Scientist: The target is a DNA repair protein from Neisseriaceae: MNDLLSYKGYEGTVQYSKEDDCLHGRVLHIRSVLGYGGETLAEVKAMFEQAVDEYLVMCAEEGISPEKPYKGSLNVRLGAELHRQAAAMAARQHTSLNDLIVQAVERQVRETLPA

The starting nanobody, numbered sequentially rather than by an antibody scheme, is: QVQLVESGGGLVQAGDSLRLSCAASGRSVRHYAVGWFRQALGKEREFVAVIRGGRGKTYYTDSVKGRFTISRDNAKNTVYLQMNSLKPEDTAVYYCARTLFWLPGPLEDESYYYYWGQGTQVTVSS

The two are predicted to dock like this:
């Protein structure tokens, strides 16, 4: 199981740094480099959460919108046949193809989430 | 929230030693990089040395290698710059600075540093 640290919608890595002889990581999926480090997993988790909190405080103080790792928009490739079938279904239901896809993904995520 | 206070500057003669201190308030310096920069009259501020978070990897500008040593006392939340064999060219205001996050690399560009001290004057007479 690939475990990432998670806090306030941000995820981060944990790896060994040979150069610094410690555990370290960075926050994923944003352009800013938010690094953290520590000697134990517990310390690294604490420093990850602190890095996220300090980033958010810095953004507020500077009047900057914080970067978010997921924007909720992506491109998908359905293939021609599925695309046609989904478009036809959306039309029959008086909904958009986008909303149909969102509903289908929501259902799949909800049904497969571990209890 | 973080305050950095430099001390230990003064007037000395060439060949003398000084030790600068950078006392930090707030969070432990062991999780961040703390660097020393200096600015001579009429010149741009330049990187001198850095000690990184974790095990304390250090980097120095070429002109001070072998003469200056940066170190850290985690119990006192203080970073030191031991300056030996001082030269008139070392005359400057010395600033300590800390990064906002733990960052990799030698961190020689001042833009990596968010918190800055007020500076302490070092004057080396010939």
């Amino acid at each position: 199981m690939n475990d990432l640290l998670s806090y306030k919608g941000y995820e981060g890595t944990v790896q060994y740094s040979k150069e610094d002889d410690c555990l370290h990581g960075r926050v994923l999926h944003i352009r800013s480099v938010l690094g953290y480090g520590g000697e134990t997993l517990a310390e690294v988790k604490a420093m990850f959460e602190q890095a996220v909190d300090e980033y958010l405080v810095m953004c507020a103080e500077e009047g900057i919108s914080p970067e978010k790792p997921y924007k909720g928009s992506l491109n998908v490739r359905l293939g021609a046949e599925l695309h046609r079938q989904a478009a036809a279904m959306a039309a029959r239901q008086h909904t958009s193809l986008n909303d149909l896809i969102v509903q289908a993904v929501e259902r799949q995520v909800r049904e497969t989430l571990p209890a | 929230q973080v305050q950095l206070v430099e001390s230990g500057g003064g007037l000395v003669q060439a060949g003398d030693s000084l030790r600068l201190s950078c006392a930090a308030s707030g969070r432990s310096v062991r999780h961040y990089a703390v660097g020393w920069f200096r600015q001579a009259l009429g010149k741009e501020r330049e990187f001198v040395a850095v000690i990184r978070g974790g095990r304390g990897k250090t980097y120095y500008t070429d002109s001070v290698k072998g003469r200056f040593t940066i170190s850290r006392d985690n119990a006192k939340n203080t970073v030191y710059l031991q300056m030996n064999s001082l030269k008139p060219e070392d005359t400057a205001v010395y600033y300590c600075a800390r990064t906002l996050f733990w960052l990799p690399g030698p961190l020689e560009d001042e833009s990596y540093y968010y918190y800055w001290g007020q500076g302490t004057q070092v004057t080396v007479s010939s």

Colleague: Every structure here, and every gain, loss or lack of change, is a computational estimate rather than a measurement.

Scientist: What does G53P, in the nanobody's CDR2, do?

Colleague: The modelled interface improves, and this variant becomes the parent. The glycine has no consistent contact with the target, and the proline only grazes target D20. More happens around it. Binder R52 now rests against target E19 while K57 leaves it, the backbone of binder G105 hydrogen bonds to E19, and binder W102 trades packing against D20 for a hydrogen bond. Proline restricts the backbone far more than glycine, so it may hold the loop in a shape that suits this acidic patch.

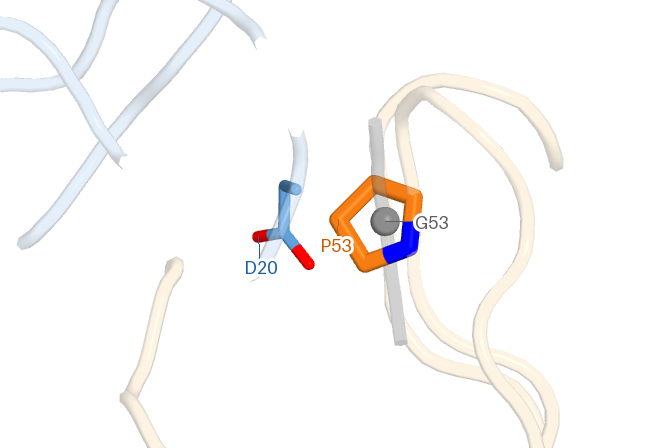
G53P is shown near target D20, with the old side chain in gray, the new one in orange and the target in blue. These views use one predicted model apiece and draw its polar contacts as dashes; the discussion ignores those that don't recur across predictions.

Scientist: How about G54R/L100R, which puts an arginine in both CDR2 and CDR3?

Colleague: That comes out behind in the prediction, so the parent stays. Binder G54 only brushes target D20 and E39, whereas R54 lies against C22, hydrogen bonds to the G37 backbone and forms a salt bridge with E43. Binder R100 keeps the leucine's contacts with target E54 and M58 and adds a hydrogen bond to the E54 backbone. However, the binder loses the hydrogen bond from H31 to target E43, the backbone bond from R55 to target D20, and Y114's contact with target M58. The long arginines may displace more useful interactions than they add, though neither can be blamed alone.

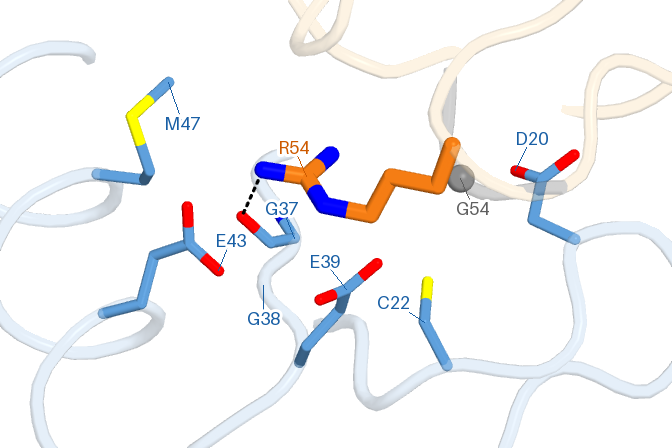
G54R is shown with target D20, C22, G37, G38, E39, E43 and M47.

Scientist: Does F101Y in CDR3 make a difference?

Colleague: It is predicted to be tolerated, with no real gain, and is not kept. Binder F101 sits between target strand residues L34 and G35 and helix residues A51 and Y55. The tyrosine lies against target R26 and V33 instead, and the binder shifts. Its CDR1 residues R27, H31 and Y32 pick up target A51, G37 and the G35 backbone respectively, while hydrogen bonds to target Q50 and the salt bridge from binder R98 to target E54 disappear. The hydroxyl may fit poorly in the original site, with the new contacts making up the difference.

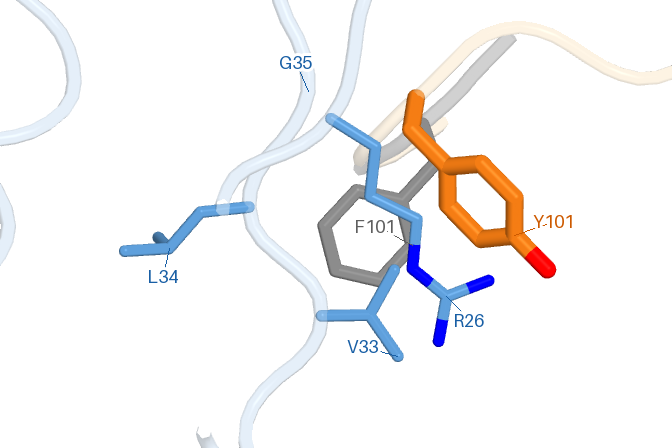
F101Y is shown with the old binder laid onto the new pose, beside target R26, V33, L34 and G35.

Scientist: And F101S at the same position?

Colleague: The modelled interface deteriorates, so phenylalanine remains. Serine still touches target L34 and G35 and even hydrogen bonds to the G35 backbone, but it no longer reaches A51 and Y55 on the helix. The polar bond apparently cannot replace a ring that covers this largely nonpolar surface.

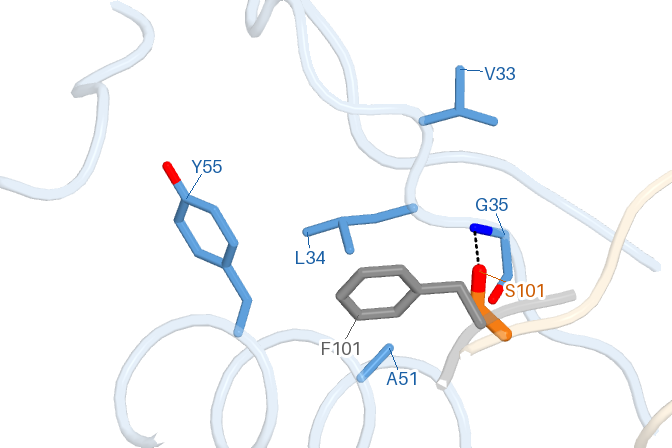
F101S is shown among target V33, L34, G35, A51 and Y55.

Scientist: What happens with E108Y, further along CDR3?

Colleague: It comes out level in the prediction, and the parent is unchanged. Neither glutamate nor tyrosine makes lasting contact with the target there, which probably explains why such different chemistry matters so little.

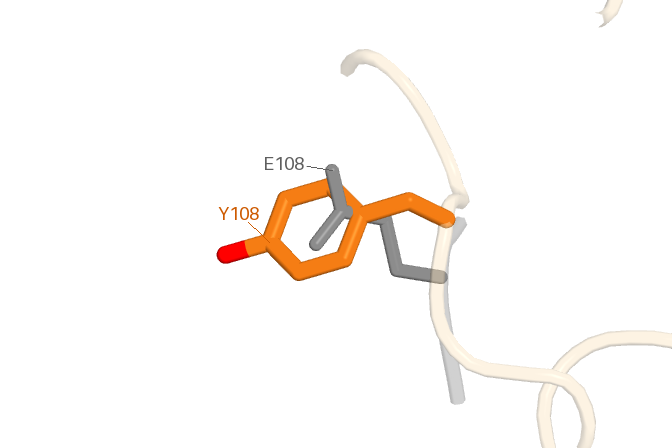
E108Y is shown with no target residue close enough to be drawn.

Scientist: What about R52Y/R98F, in CDR2 and CDR3?

Colleague: The pair is predicted to be severely damaging and is dropped. In the parent, binder R52 lies against target E19 and forms salt bridges with E19 and D20, while binder R98 pairs with target E54. The variant cannot be placed reliably on the target, so there are no new contacts to describe. Removing positive charges that face acidic residues is a likely cause, but this variant cannot separate the two mutations.

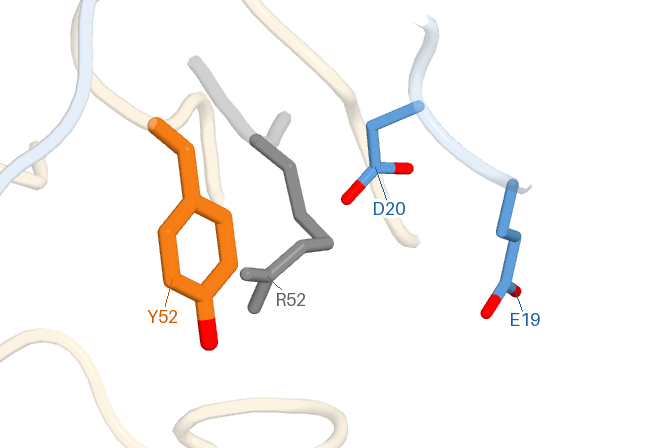
R52Y is shown beside target E19 and D20.

Scientist: Back at position 53, how does P53F fare?

Colleague: It is expected to hurt, and proline stays. Where proline just grazes target D20, phenylalanine presses against D20, C22 and G37, yet binder L100 loses its contact with target M58. The extra local contact does not explain the decline. It may be that proline's hold on the backbone is worth more here than a large side chain.

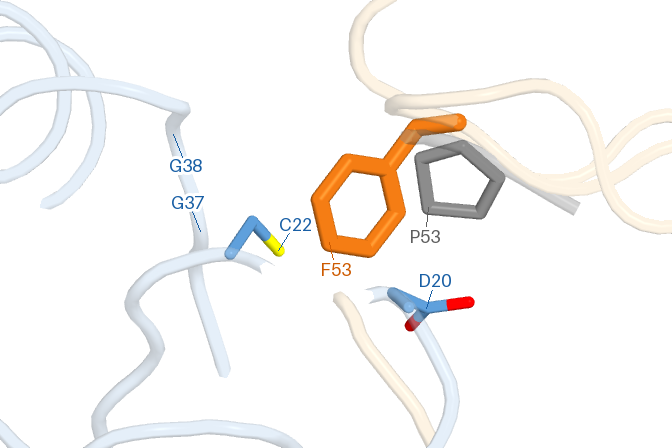
P53F is shown with target D20, C22, G37 and G38.

Scientist: What does R52I do in CDR2?

Colleague: It is predicted to destabilize the complex greatly, so it is not carried forward. No dependable binding arrangement emerges. Isoleucine is short, branched and uncharged, and cannot reproduce arginine's salt bridges to target E19 and D20. As this is a single mutation, it points to position 52 itself as important.

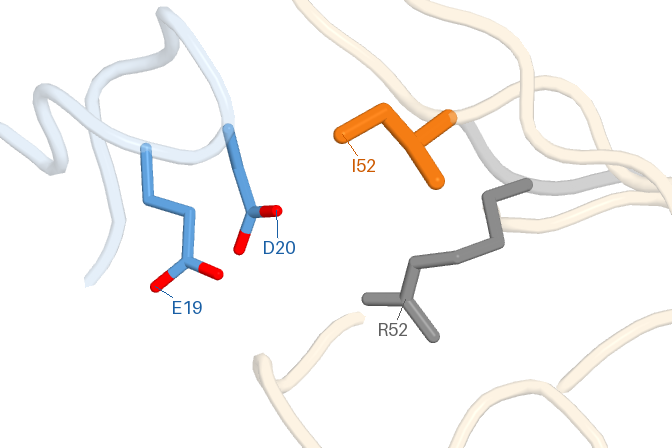
R52I is shown next to target E19 and D20.

Scientist: How does R30K in CDR1 compare with the parent?

Colleague: The predicted effect is neutral, and the parent keeps its arginine. Both side chains form a salt bridge with E43 on the target's helix, which suggests that either positive group can do this job.

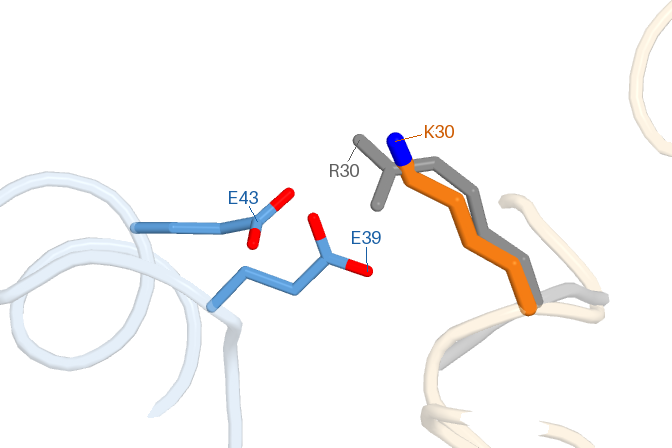
R30K is shown with target E39 and E43.

Scientist: And P53T/L103S, with small polar residues in CDR2 and CDR3?

Colleague: That falls far behind in the prediction and is set aside. In the parent, binder P53 lightly touches target D20, and binder L103 makes a hydrophobic contact with target V33. The variant has no trustworthy position on the target. Threonine could loosen CDR2, and serine offers valine little nonpolar surface, but the share of each is unknown.

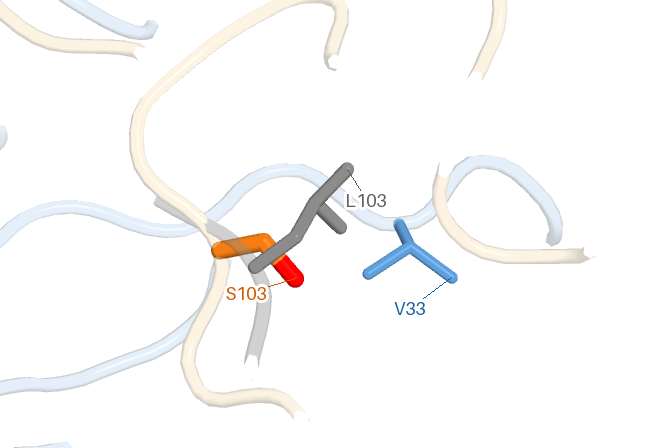
L103S is shown beside target V33.

Scientist: What is the result for R52L?

Colleague: It is expected to hurt badly, so R52 stays. Again, the binder finds no convincing placement. Leucine branches further from the backbone than isoleucine but is equally unable to pair with target E19 and D20, so missing charge and reach are a likelier explanation than branching.

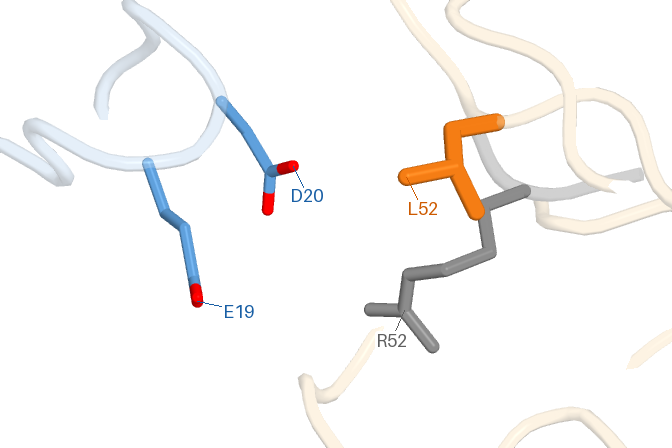
R52L is shown near target E19 and D20.

Scientist: What about L100Q in CDR3?

Colleague: It is predicted to be advantageous, making G53P/L100Q the parent. Leucine rests against target E54 and M58, whereas glutamine only skims them. The binder also loses R98's salt bridge to target E54, L103's contact with target V33 and Y114's with target M58. The contacts therefore do not account for the gain. A neutral polar side chain might be more comfortable than leucine beside the charged E54, but that is conjecture.

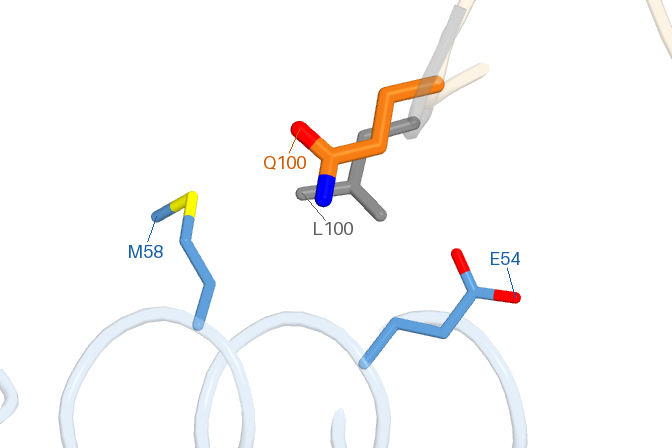
L100Q is shown with target E54 and M58.

Scientist: On that parent, how does R52M do?

Colleague: The modelled interface deteriorates sharply, and the mutation is discarded. Arginine lies against target E19 and D20 and forms salt bridges with both, while methionine holds no persistent contact. Binder W102 gains a contact with target G37, but binder Y32 loses its hydrogen bond to target Q50, P53 leaves target D20, and R55 loses its bond to the backbone of target K18. Even a long, flexible side chain does not substitute, which strengthens the case for arginine's charged tip.

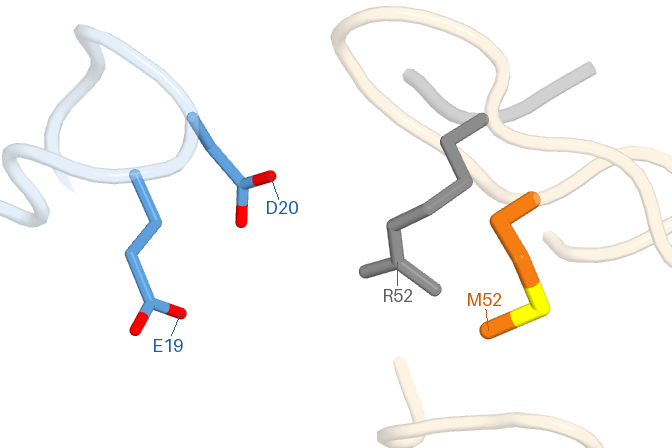
R52M is shown alongside target E19 and D20.

Scientist: What comes of G54I/W102Y, in CDR2 and CDR3?

Colleague: Together they are predicted to stabilize the complex, and both join the parent. Where glycine only brushes the target, binder I54 nestles against target C22, G38 and E39. Binder Y102 preserves tryptophan's packing with target H24, G35 and Y36, its hydrogen bond to D20 and its backbone pairing with G35. It also packs against D20 and hydrogen bonds to S17.

Nearby, binder R30 gains a salt bridge to target E39, P53 leaves target D20, and R55 bonds to the target backbone at D21 rather than K18 and E19. Isoleucine plausibly fills empty space, and tyrosine's hydroxyl seems to suit the polar edge of its site, but neither mutation is tested alone.

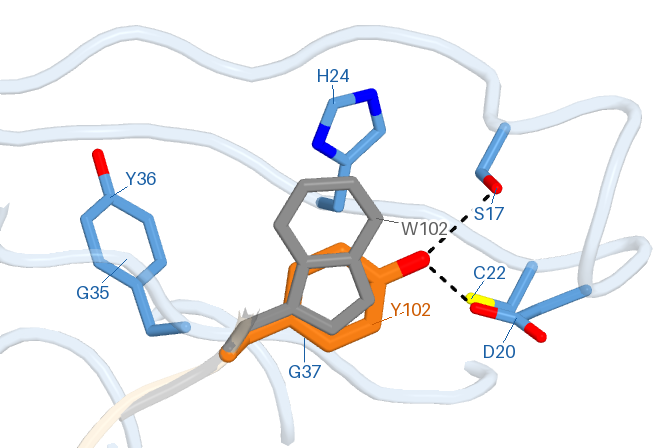
W102Y is shown among target S17, D20, C22, H24, G35, Y36 and G37.

Scientist: And R52D/G105K, in the same two loops?

Colleague: That is predicted to be highly damaging, so the parent stands. In the parent, binder R52 forms salt bridges with target E19 and D20, and the backbone of binder G105 hydrogen bonds to E19. The variant yields no reliable model of the complex. Aspartate probably repels the acidic loop. Lysine at 105 does not rescue the pair, and its own effect is unknown.

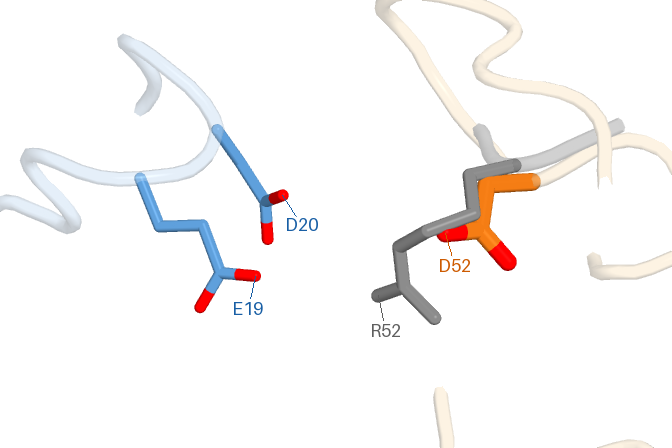
R52D is shown with target E19 and D20.

Scientist: Which design is best overall?

Colleague: G53P/G54I/L100Q/W102Y comes out far ahead of the starting nanobody in the prediction, with moderate confidence in its modelled interface. Its sequence is: QVQLVESGGGLVQAGDSLRLSCAASGRSVRHYAVGWFRQALGKEREFVAVIRPIRGKTYYTDSVKGRFTISRDNAKNTVYLQMNSLKPEDTAVYYCARTQFYLPGPLEDESYYYYWGQGTQVTVSS

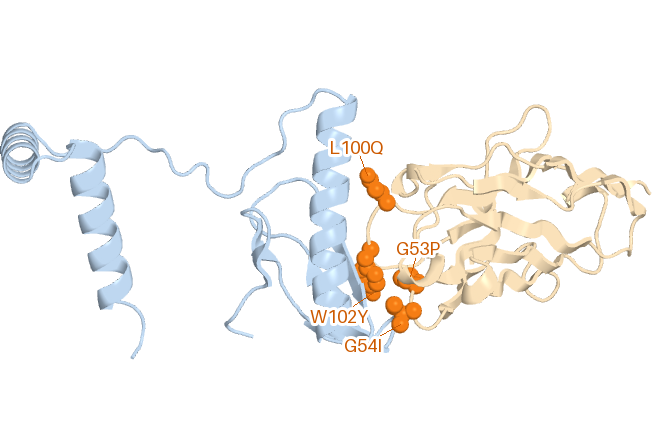
The whole final complex is shown with the target in pale blue, the binder in pale orange and the side chains that differ from the start as orange spheres.

Scientist: So what does this target want from a binder?

Colleague: The predictions favor positive charge facing its acidic surface, above all binder R52 against target E19 and D20. Binder R55 pairs with target D21 and E39, R27 with target E54, and R30 with target E39 and E43, although lysine is tolerated at 30. Hydrogen bonds support these, including those from binder Y59 and G105 to target E19, H31 to target E43, and Y32 to target Q50.

They also favor aromatic residues in CDR3, with F101 spanning the target's strand and helix and Y102 lying along the strands, its backbone paired with target G35. Beside them, binder L103 again touches target V33 in the final model. Proline is preferred at 53, glutamine at 100, and isoleucine at 54 in combination with Y102.

The predictions argue most strongly against uncharged or acidic residues at 52. They also disfavor serine at 101, phenylalanine at 53, and the pairs G54R/L100R and P53T/L103S. Added contacts alone are a poor guide here, since several mutations that create them come out behind.